# Nanobody recognition of a Bacteroidales mRNA interferase

The target is an mRNA interferase from Bacteroidales: MKRFTIYQVSLDPVTGAEMNKTRPCLIVSPDEMNRKLKTVQIVPLTSQFRDLPIRIKIKANPLSGLTNDSYAALDQLKTVDKKRLGNRIGNVSDLEAQIVCDTLLEMYQY

The starting nanobody, numbered sequentially along its chain, is: EVQLVESGGGVVQPGGSLRLSCAASGFTFSSYTMYWYRQAAGIERELIAAITPGGRGVYVDSVKGRFTISRDNSENTMYLQMNSLRAEDTGLYYCARYGLNFGSSPWTRESAYSWGQGTLVTVSS

Co-folded model of the target and the binder:
């Protein structure tokens, strides 16, 4: 599993406002962690627009493999076991990866 | 107060060149990734380029090889050199500082990010 790759991920069971079902998710954990650990850190994608600054647009195109423009929900960042990962869908662009990482840094700046 | 002021827009013929500037104040410019967006009429803003604090430029495919983003941290200014301009490059060009602005009300994509007012680029024969 490589950083900035989109996979189908099984998210259930969940509770409350957690995003659920099997859906595209973006791997945001570094490759060293992905190699060494049984888990990866992911953000789920949704085609539902919400006007929040922590929702980052990921364009539907041959690189991403998405059928609809989607949003990476950084507020739904979670760690999952690699067993939850299904098929690889595609990658985000370098520009999309940059804005995702800049947003994550702003979220956690002390 | 964060302020971003774009300049350098104008009317050019296809194949022409323009250089846009973004003058920044009110924050530590050298610490932030800076972004260029553009907006054609009837279309939402499109992110087209970014430049990291260390000066590494990143681009969408439609502008790679034609546009060059750069920055001068001593002058708190970002630039976009646009060559080989095409009609589809017509639009309002904005610079942006990435941020979340947790104190904004409402807390939206527009209010959380810092934007300039834009500079108009028109490519027509």
């Amino acid at each position: 599993m490589k950083r900035f790759t989109i996979y189908q991920v099984s998210l259930d069971p969940v509770t409350g406002a957690e995003m659920n079902k099997t859906r595209p998710c973006l791997i945001v954990s570094p490759d060293e962690m992905n190699r060494k650990l049984k888990t990866v850190q992911i953000v789920p994608l949704t085609s539902q627009f919400r006007d929040l600054p922590i929702r980052i647009k990921i364009k539907a195109n041959p690189l991403s493999g998405l059928t609809n423009d989607s949003y990476a929900a950084l507020d739904q960042l979670k760690t999952v076991d690699k067993k939850r990962l299904g098929n690889r869908i595609g990658n985000v662009s370098d520009l999309e990866a940059q804005i995702v990482c800049d947003t994550l840094l702003e979220m956690y700046q002390y | 107060e964060v302020q971003l002021v774009e300049s350098g827009g104008g009317v050019v013929q296809p194949g022409g060149s323009l250089r846009l500037s973004c003058a920044a104040s009110g924050f530590t410019f050298s610490s932030y990734t800076m972004y260029w967006y553009r907006q054609a009429a009837g279309i939402e803003r499109e992110l087209i380029a970014a430049i990291t604090p260390g000066g590494r430029g990143v681009y969408v495919d439609s502008v790679k090889g034609r546009f060059t983003i750069s920055r001068d941290n001593s002058e708190n200014t970002m630039y976009l050199q646009m060559n080989s301009l095409r009609a589809e490059d017509t639009g309002l060009y904005y610079c942006a500082r990435y941020g979340l602005n947790f104190g904004s009300s409402p807390w939206t994509r527009e209010s959380a990010y810092s934007w300039g007012q834009g500079t108009l680029v028109t490519v027509s024969s």

All structures and binding outcomes described here are computed predictions, not measurements.

The first round combines Y32R and R109A, and the predicted effect is positive. In the binder's CDR1, Tyr32 only grazes target Glu106, whereas Arg32 forms a salt bridge with it. In CDR3, Ala109 gives up the arginine's packing against target Phe49 but keeps the backbone hydrogen bond to Asp51. Neither mutation can be credited alone, and both pass into the parent, the best design so far.

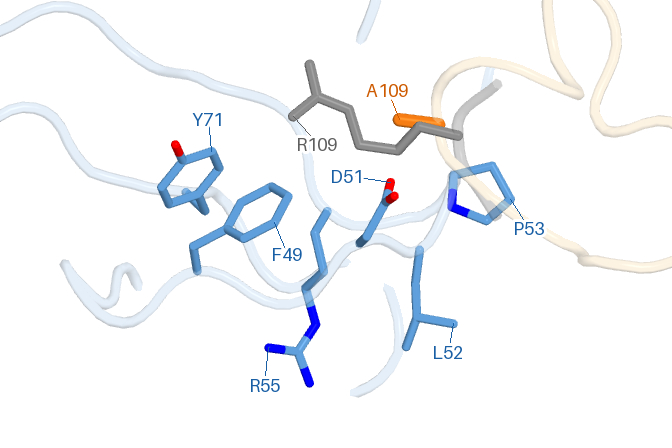
R109A near target Phe49 and Asp51, with the old side chain gray, the new one orange and target residues blue. Throughout, dashed lines are the polar contacts of just the one model drawn; the description keeps to bonds found in a majority of the models.

Round 2 introduces G99I and F102L in CDR3, giving a predicted loss. Ile99 skims target Glu106 just as glycine does, and Leu102 has no lasting contact. Nearby, binder Leu100 loses target Thr103, and binder Trp107 trades target Ile54 for Leu52, suggesting that the loop sits differently.

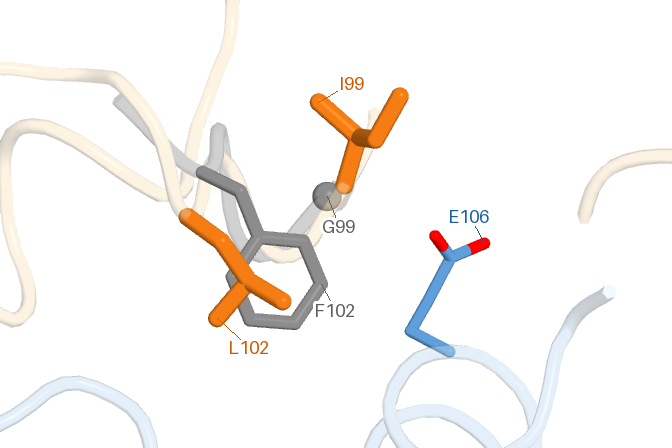
G99I and F102L beside target Glu106.

In round 3, Y35I with G99K is expected to reduce affinity sharply. Ile35 in CDR1 still rests against target Ile99 but lacks the hydroxyl that bonds to Asp102, and binder Thr33 also loses its packing there. Lys99 forms no salt bridge with target Glu106. The missing hydrogen bond is a plausible cause, though either mutation could contribute.

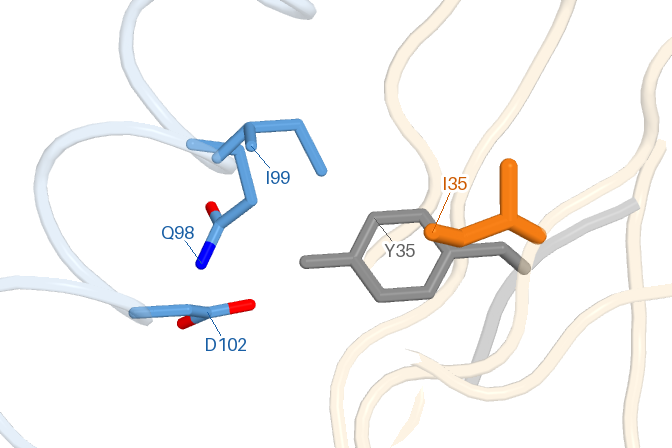
Y35I with target Gln98, Ile99 and Asp102.

G99S alone brings a predicted gain in round 4. Serine turns a glancing contact with target Glu106 into a hydrogen bond, probably because a small donor fits beside this carboxylate. Binder Trp107 adds target Leu52, while binder Tyr98 lets go of target Thr103. The mutation joins the parent.

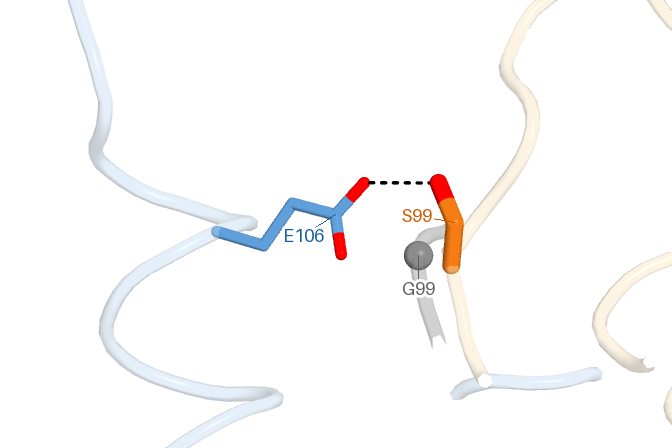
G99S beside target Glu106.

Round 5 pairs L100K with A109F, and the predicted loss is large. Binder Leu100 nestles among target Pro53, Ile54, Thr103, Glu106 and Met107, with a backbone hydrogen bond to Glu106. Lysine retains none of this, and binder Ser99 loses its hydrogen bond too. Since Phe109 preserves the backbone bond to target Asp51, the likelier cause is a charge placed at a largely nonpolar site.

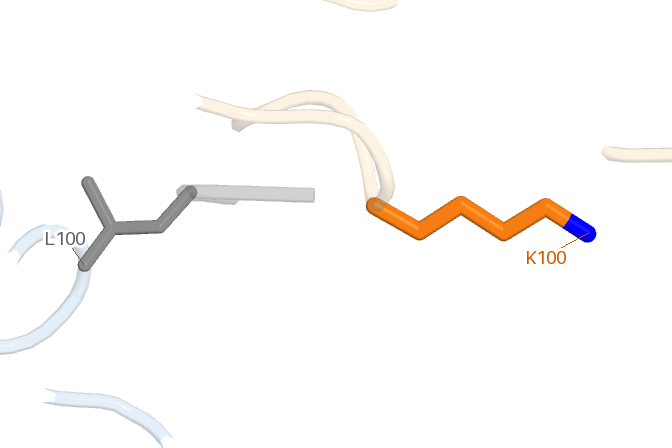
L100K, with the old binder laid onto the new pose and no target residue near enough to draw.

T108P, in round 6, leaves predicted affinity about the same. Threonine at this CDR3 position leans on target Asp51, while proline only brushes Asp51, Leu52 and Pro53. Binder Tyr98 regains target Thr103 as binder Trp107 releases target Leu52. The parent keeps threonine.

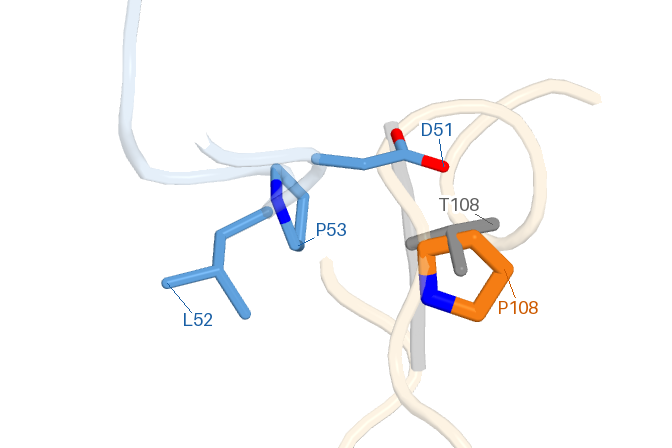
T108P with target Asp51, Leu52 and Pro53.

Round 7 makes W107M, with a strongly negative predicted effect. The CDR3 tryptophan lies across Leu52, Pro53 and Ile54 of a target loop, but methionine reaches only Pro53. A slender, flexible chain apparently cannot replace the broad face of an indole ring.

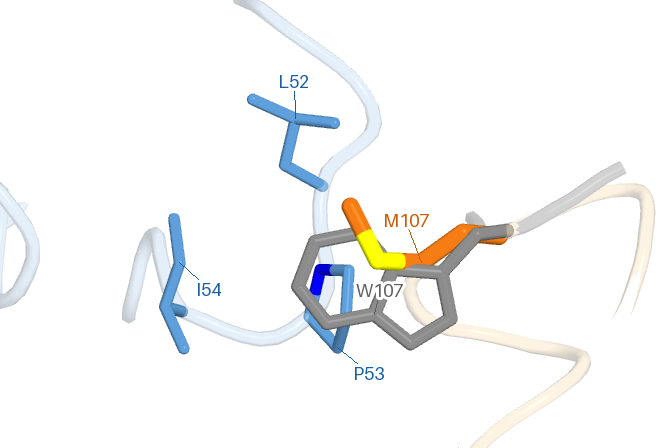
W107M against target Leu52, Pro53 and Ile54.

The CDR2 mutations A50W and R56T, in round 8, are expected to reduce affinity greatly. In the parent, Ala50 lies at the edge of target Leu95 and Arg56 hydrogen-bonds to target Gln98. The variant cannot be placed reliably on the target, so its contacts offer no explanation.

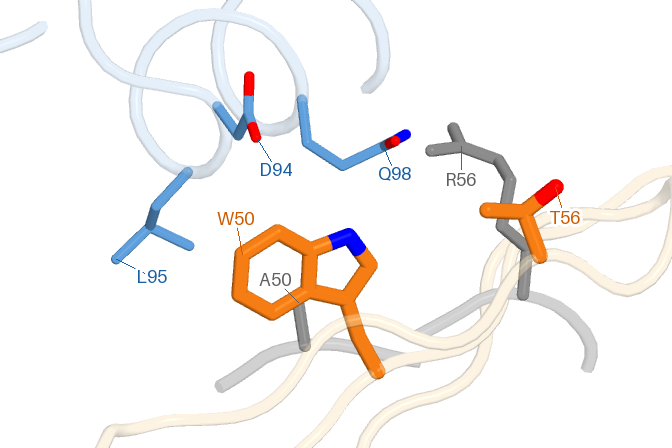
A50W and R56T with target Asp94, Leu95 and Gln98.

Round 9 tries W107I, and a large predicted loss follows. Like methionine, isoleucine holds target Pro53 but loses Leu52 and Ile54. A salt bridge from binder Lys64 to target Asp94 also disappears. Hydrophobicity alone seems insufficient for covering the target loop.

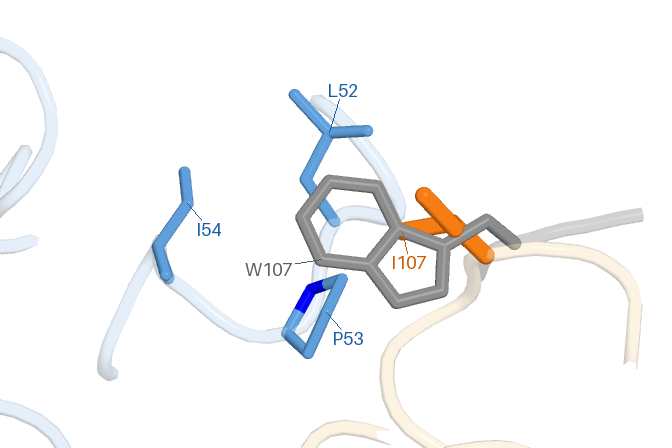
W107I against target Leu52, Pro53 and Ile54.

For S99Y, in round 10, the predicted effect is negative. Serine's hydrogen bond to target Glu106 gives way to a marginal contact, although binder Tyr98 recovers target Thr103. Tyrosine also has a hydroxyl, but presumably carries it too far from the backbone to serve here.

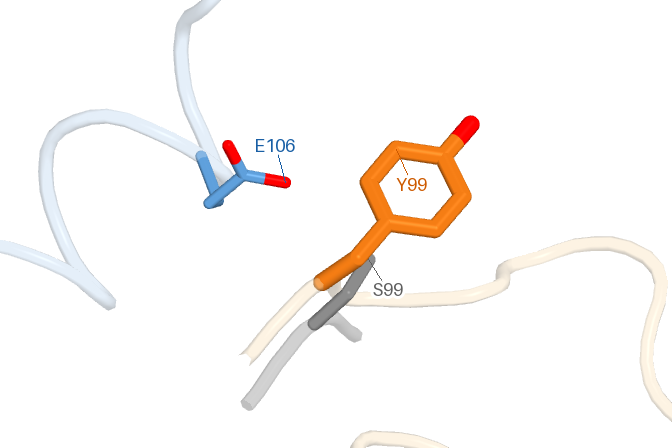
S99Y beside target Glu106.

Round 11 introduces Y98R in CDR3, which is expected to enhance affinity. Arginine keeps tyrosine's hydrogen bond to the backbone of target Pro53 and adds packing against Ile99 and a hydrogen bond to Thr103, linking the target's loop and helix. Regaining Thr103 brought no predicted gain in round 6, so the extra packing or a positive charge near the acidic helix may matter. Arg98 is carried forward.

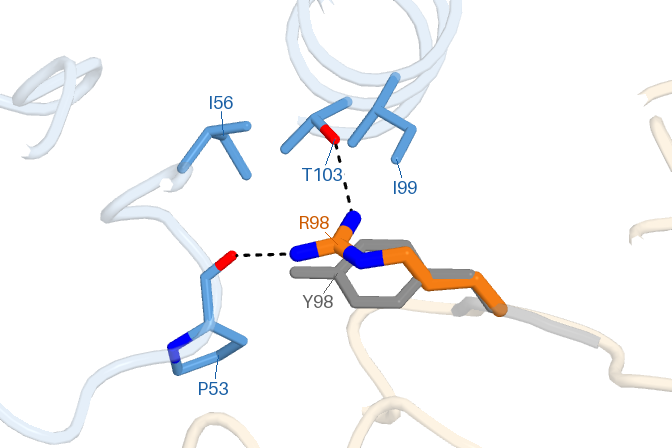
Y98R among target Pro53, Ile56, Ile99 and Thr103.

R56T by itself, in round 12, has a neutral predicted effect and is not retained. The hydrogen bond to target Gln98 vanishes without replacement, so it appears dispensable. This points to the bulk of binder Trp50 as the trouble in round 8, although the parent has since changed.

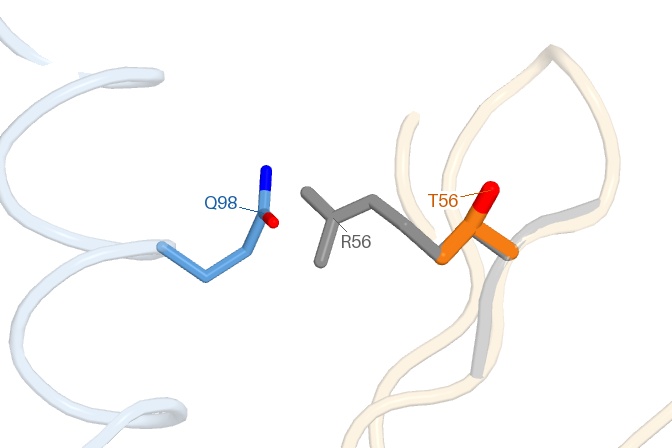
R56T near target Gln98.

With T33P in round 13, predicted affinity hardly moves. Proline in CDR1 replaces a hydrogen bond to target Asp102 with packing against it. Elsewhere, binder Val58 gains target Gln98 and binder Arg98 loses target Ile99. These exchanges may balance, and Thr33 stays.

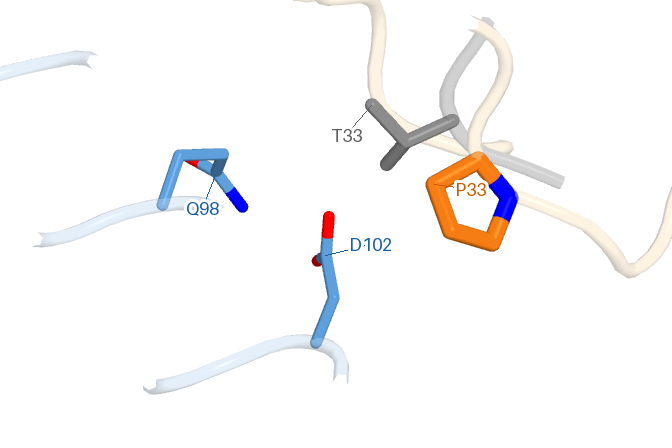
T33P with target Gln98 and Asp102.

Round 14 combines R32K and S105R, with no appreciable predicted gain or loss. Lysine, also a cation, maintains the salt bridge to target Glu106. Binder position 105 in CDR3 has no stable target partner with either side chain. The parent is unchanged.

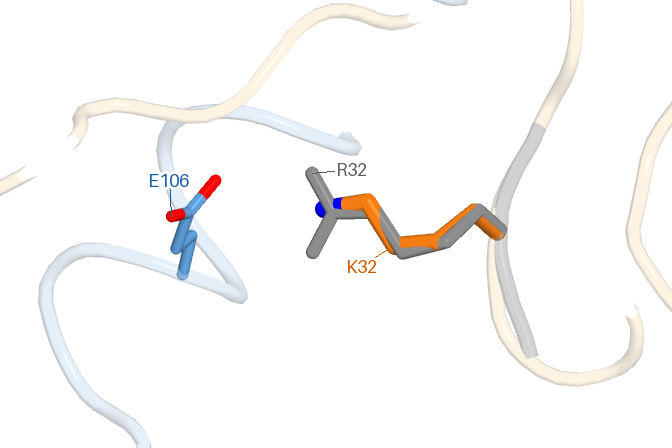
R32K beside target Glu106.

In round 15, R32Y and A109R undo the first pair of mutations, and the predicted effect is neutral. The salt bridge to target Glu106 goes, while Arg109 lies against target Phe49, Asp51 and Leu52 and keeps its backbone bond. The earlier advantage may have faded now that binder Ser99 also engages Glu106. The reversal is not adopted.

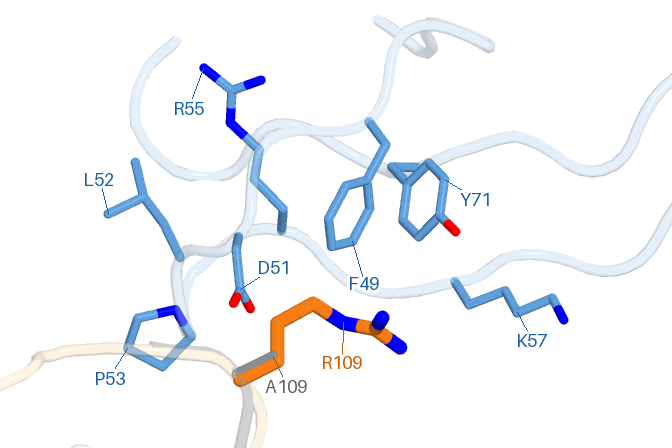
A109R near target Phe49, Asp51, Leu52 and Pro53.

R98M produces a predicted loss in round 16. Methionine settles against target Asp102, Thr103 and Glu106 but cannot reproduce arginine's hydrogen bonds. Binder Ser99 loses its bond to target Glu106, and binder Leu100 loses target Ile54 and Thr103. Added packing seems a poor substitute for this polar network.

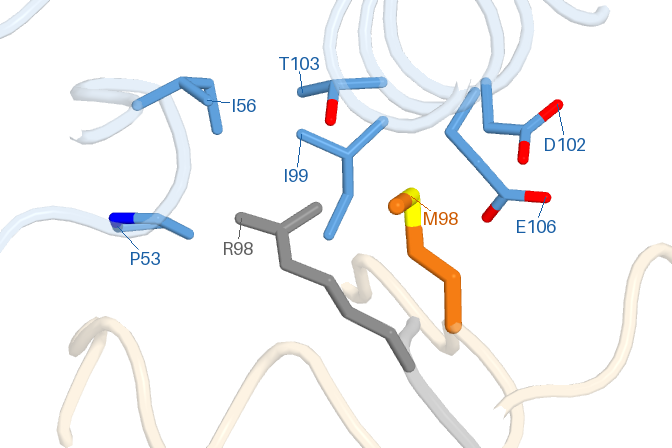
R98M with target Pro53, Ile99, Asp102, Thr103 and Glu106.

Round 17 makes R32Y alone, and expected affinity is essentially unchanged. Tyrosine gives up the salt bridge to target Glu106 with no compensating contact, so that bridge appears to add little in this parent. Arg32 remains.

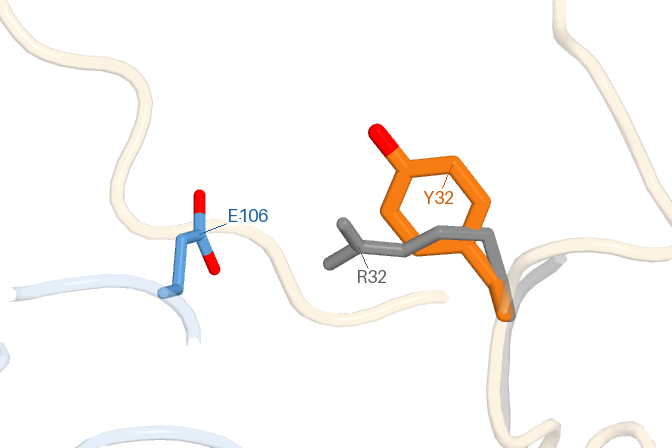
R32Y beside target Glu106.

Round 18 joins Y59M to W107V and is expected to reduce affinity. Binder position 59 in CDR2 only skims target Leu95 before and after. Val107 keeps target Pro53 but loses Leu52 and Ile54, as the other tryptophan replacements do, making it the likelier cause. The contacts do not clearly explain why this loss is milder.

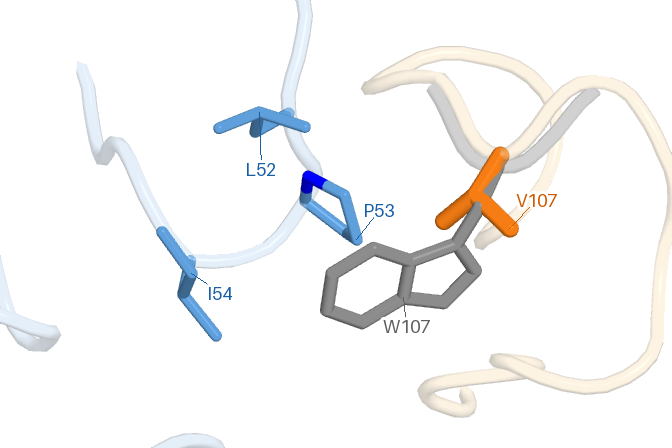
W107V against target Leu52, Pro53 and Ile54.

The best design overall comes from round 11 and carries Y32R, Y98R, G99S and R109A, for a large predicted gain over the start and a confidently modelled interface: EVQLVESGGGVVQPGGSLRLSCAASGFTFSSRTMYWYRQAAGIERELIAAITPGGRGVYVDSVKGRFTISRDNSENTMYLQMNSLRAEDTGLYYCARRSLNFGSSPWTAESAYSWGQGTLVTVSS

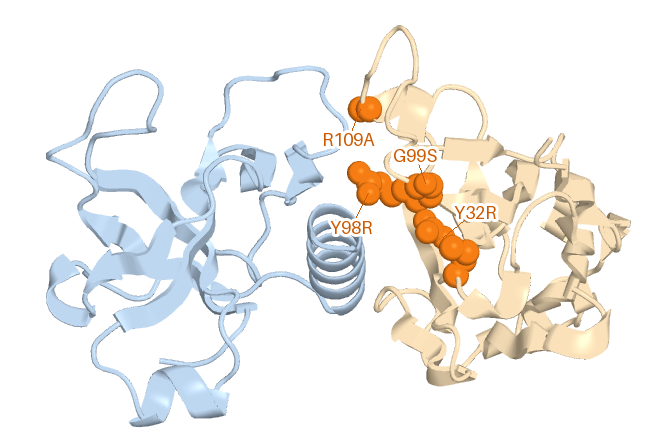
The final complex, with the target pale blue, the binder pale orange and side chains that differ from the start as orange spheres.

The predictions favor a binder whose CDR3 spans the target's Asp51 to Ile54 loop and the neighboring helix. They favor tryptophan at binder position 107 to cover the loop, arginine at 98 to hydrogen-bond to both loop and helix, and a small donor, serine, at 99 for target Glu106. Paired mutations suggest, less directly, keeping the binder's nonpolar Leu100, the hydroxyl of Tyr35 and the small Ala50. Binder positions 32, 33, 56, 105, 108 and 109 each tolerate some change. The models disfavor aliphatic replacements at 107, methionine at 98 and large side chains at 99, and probably also lysine at 100 and bulk at 50.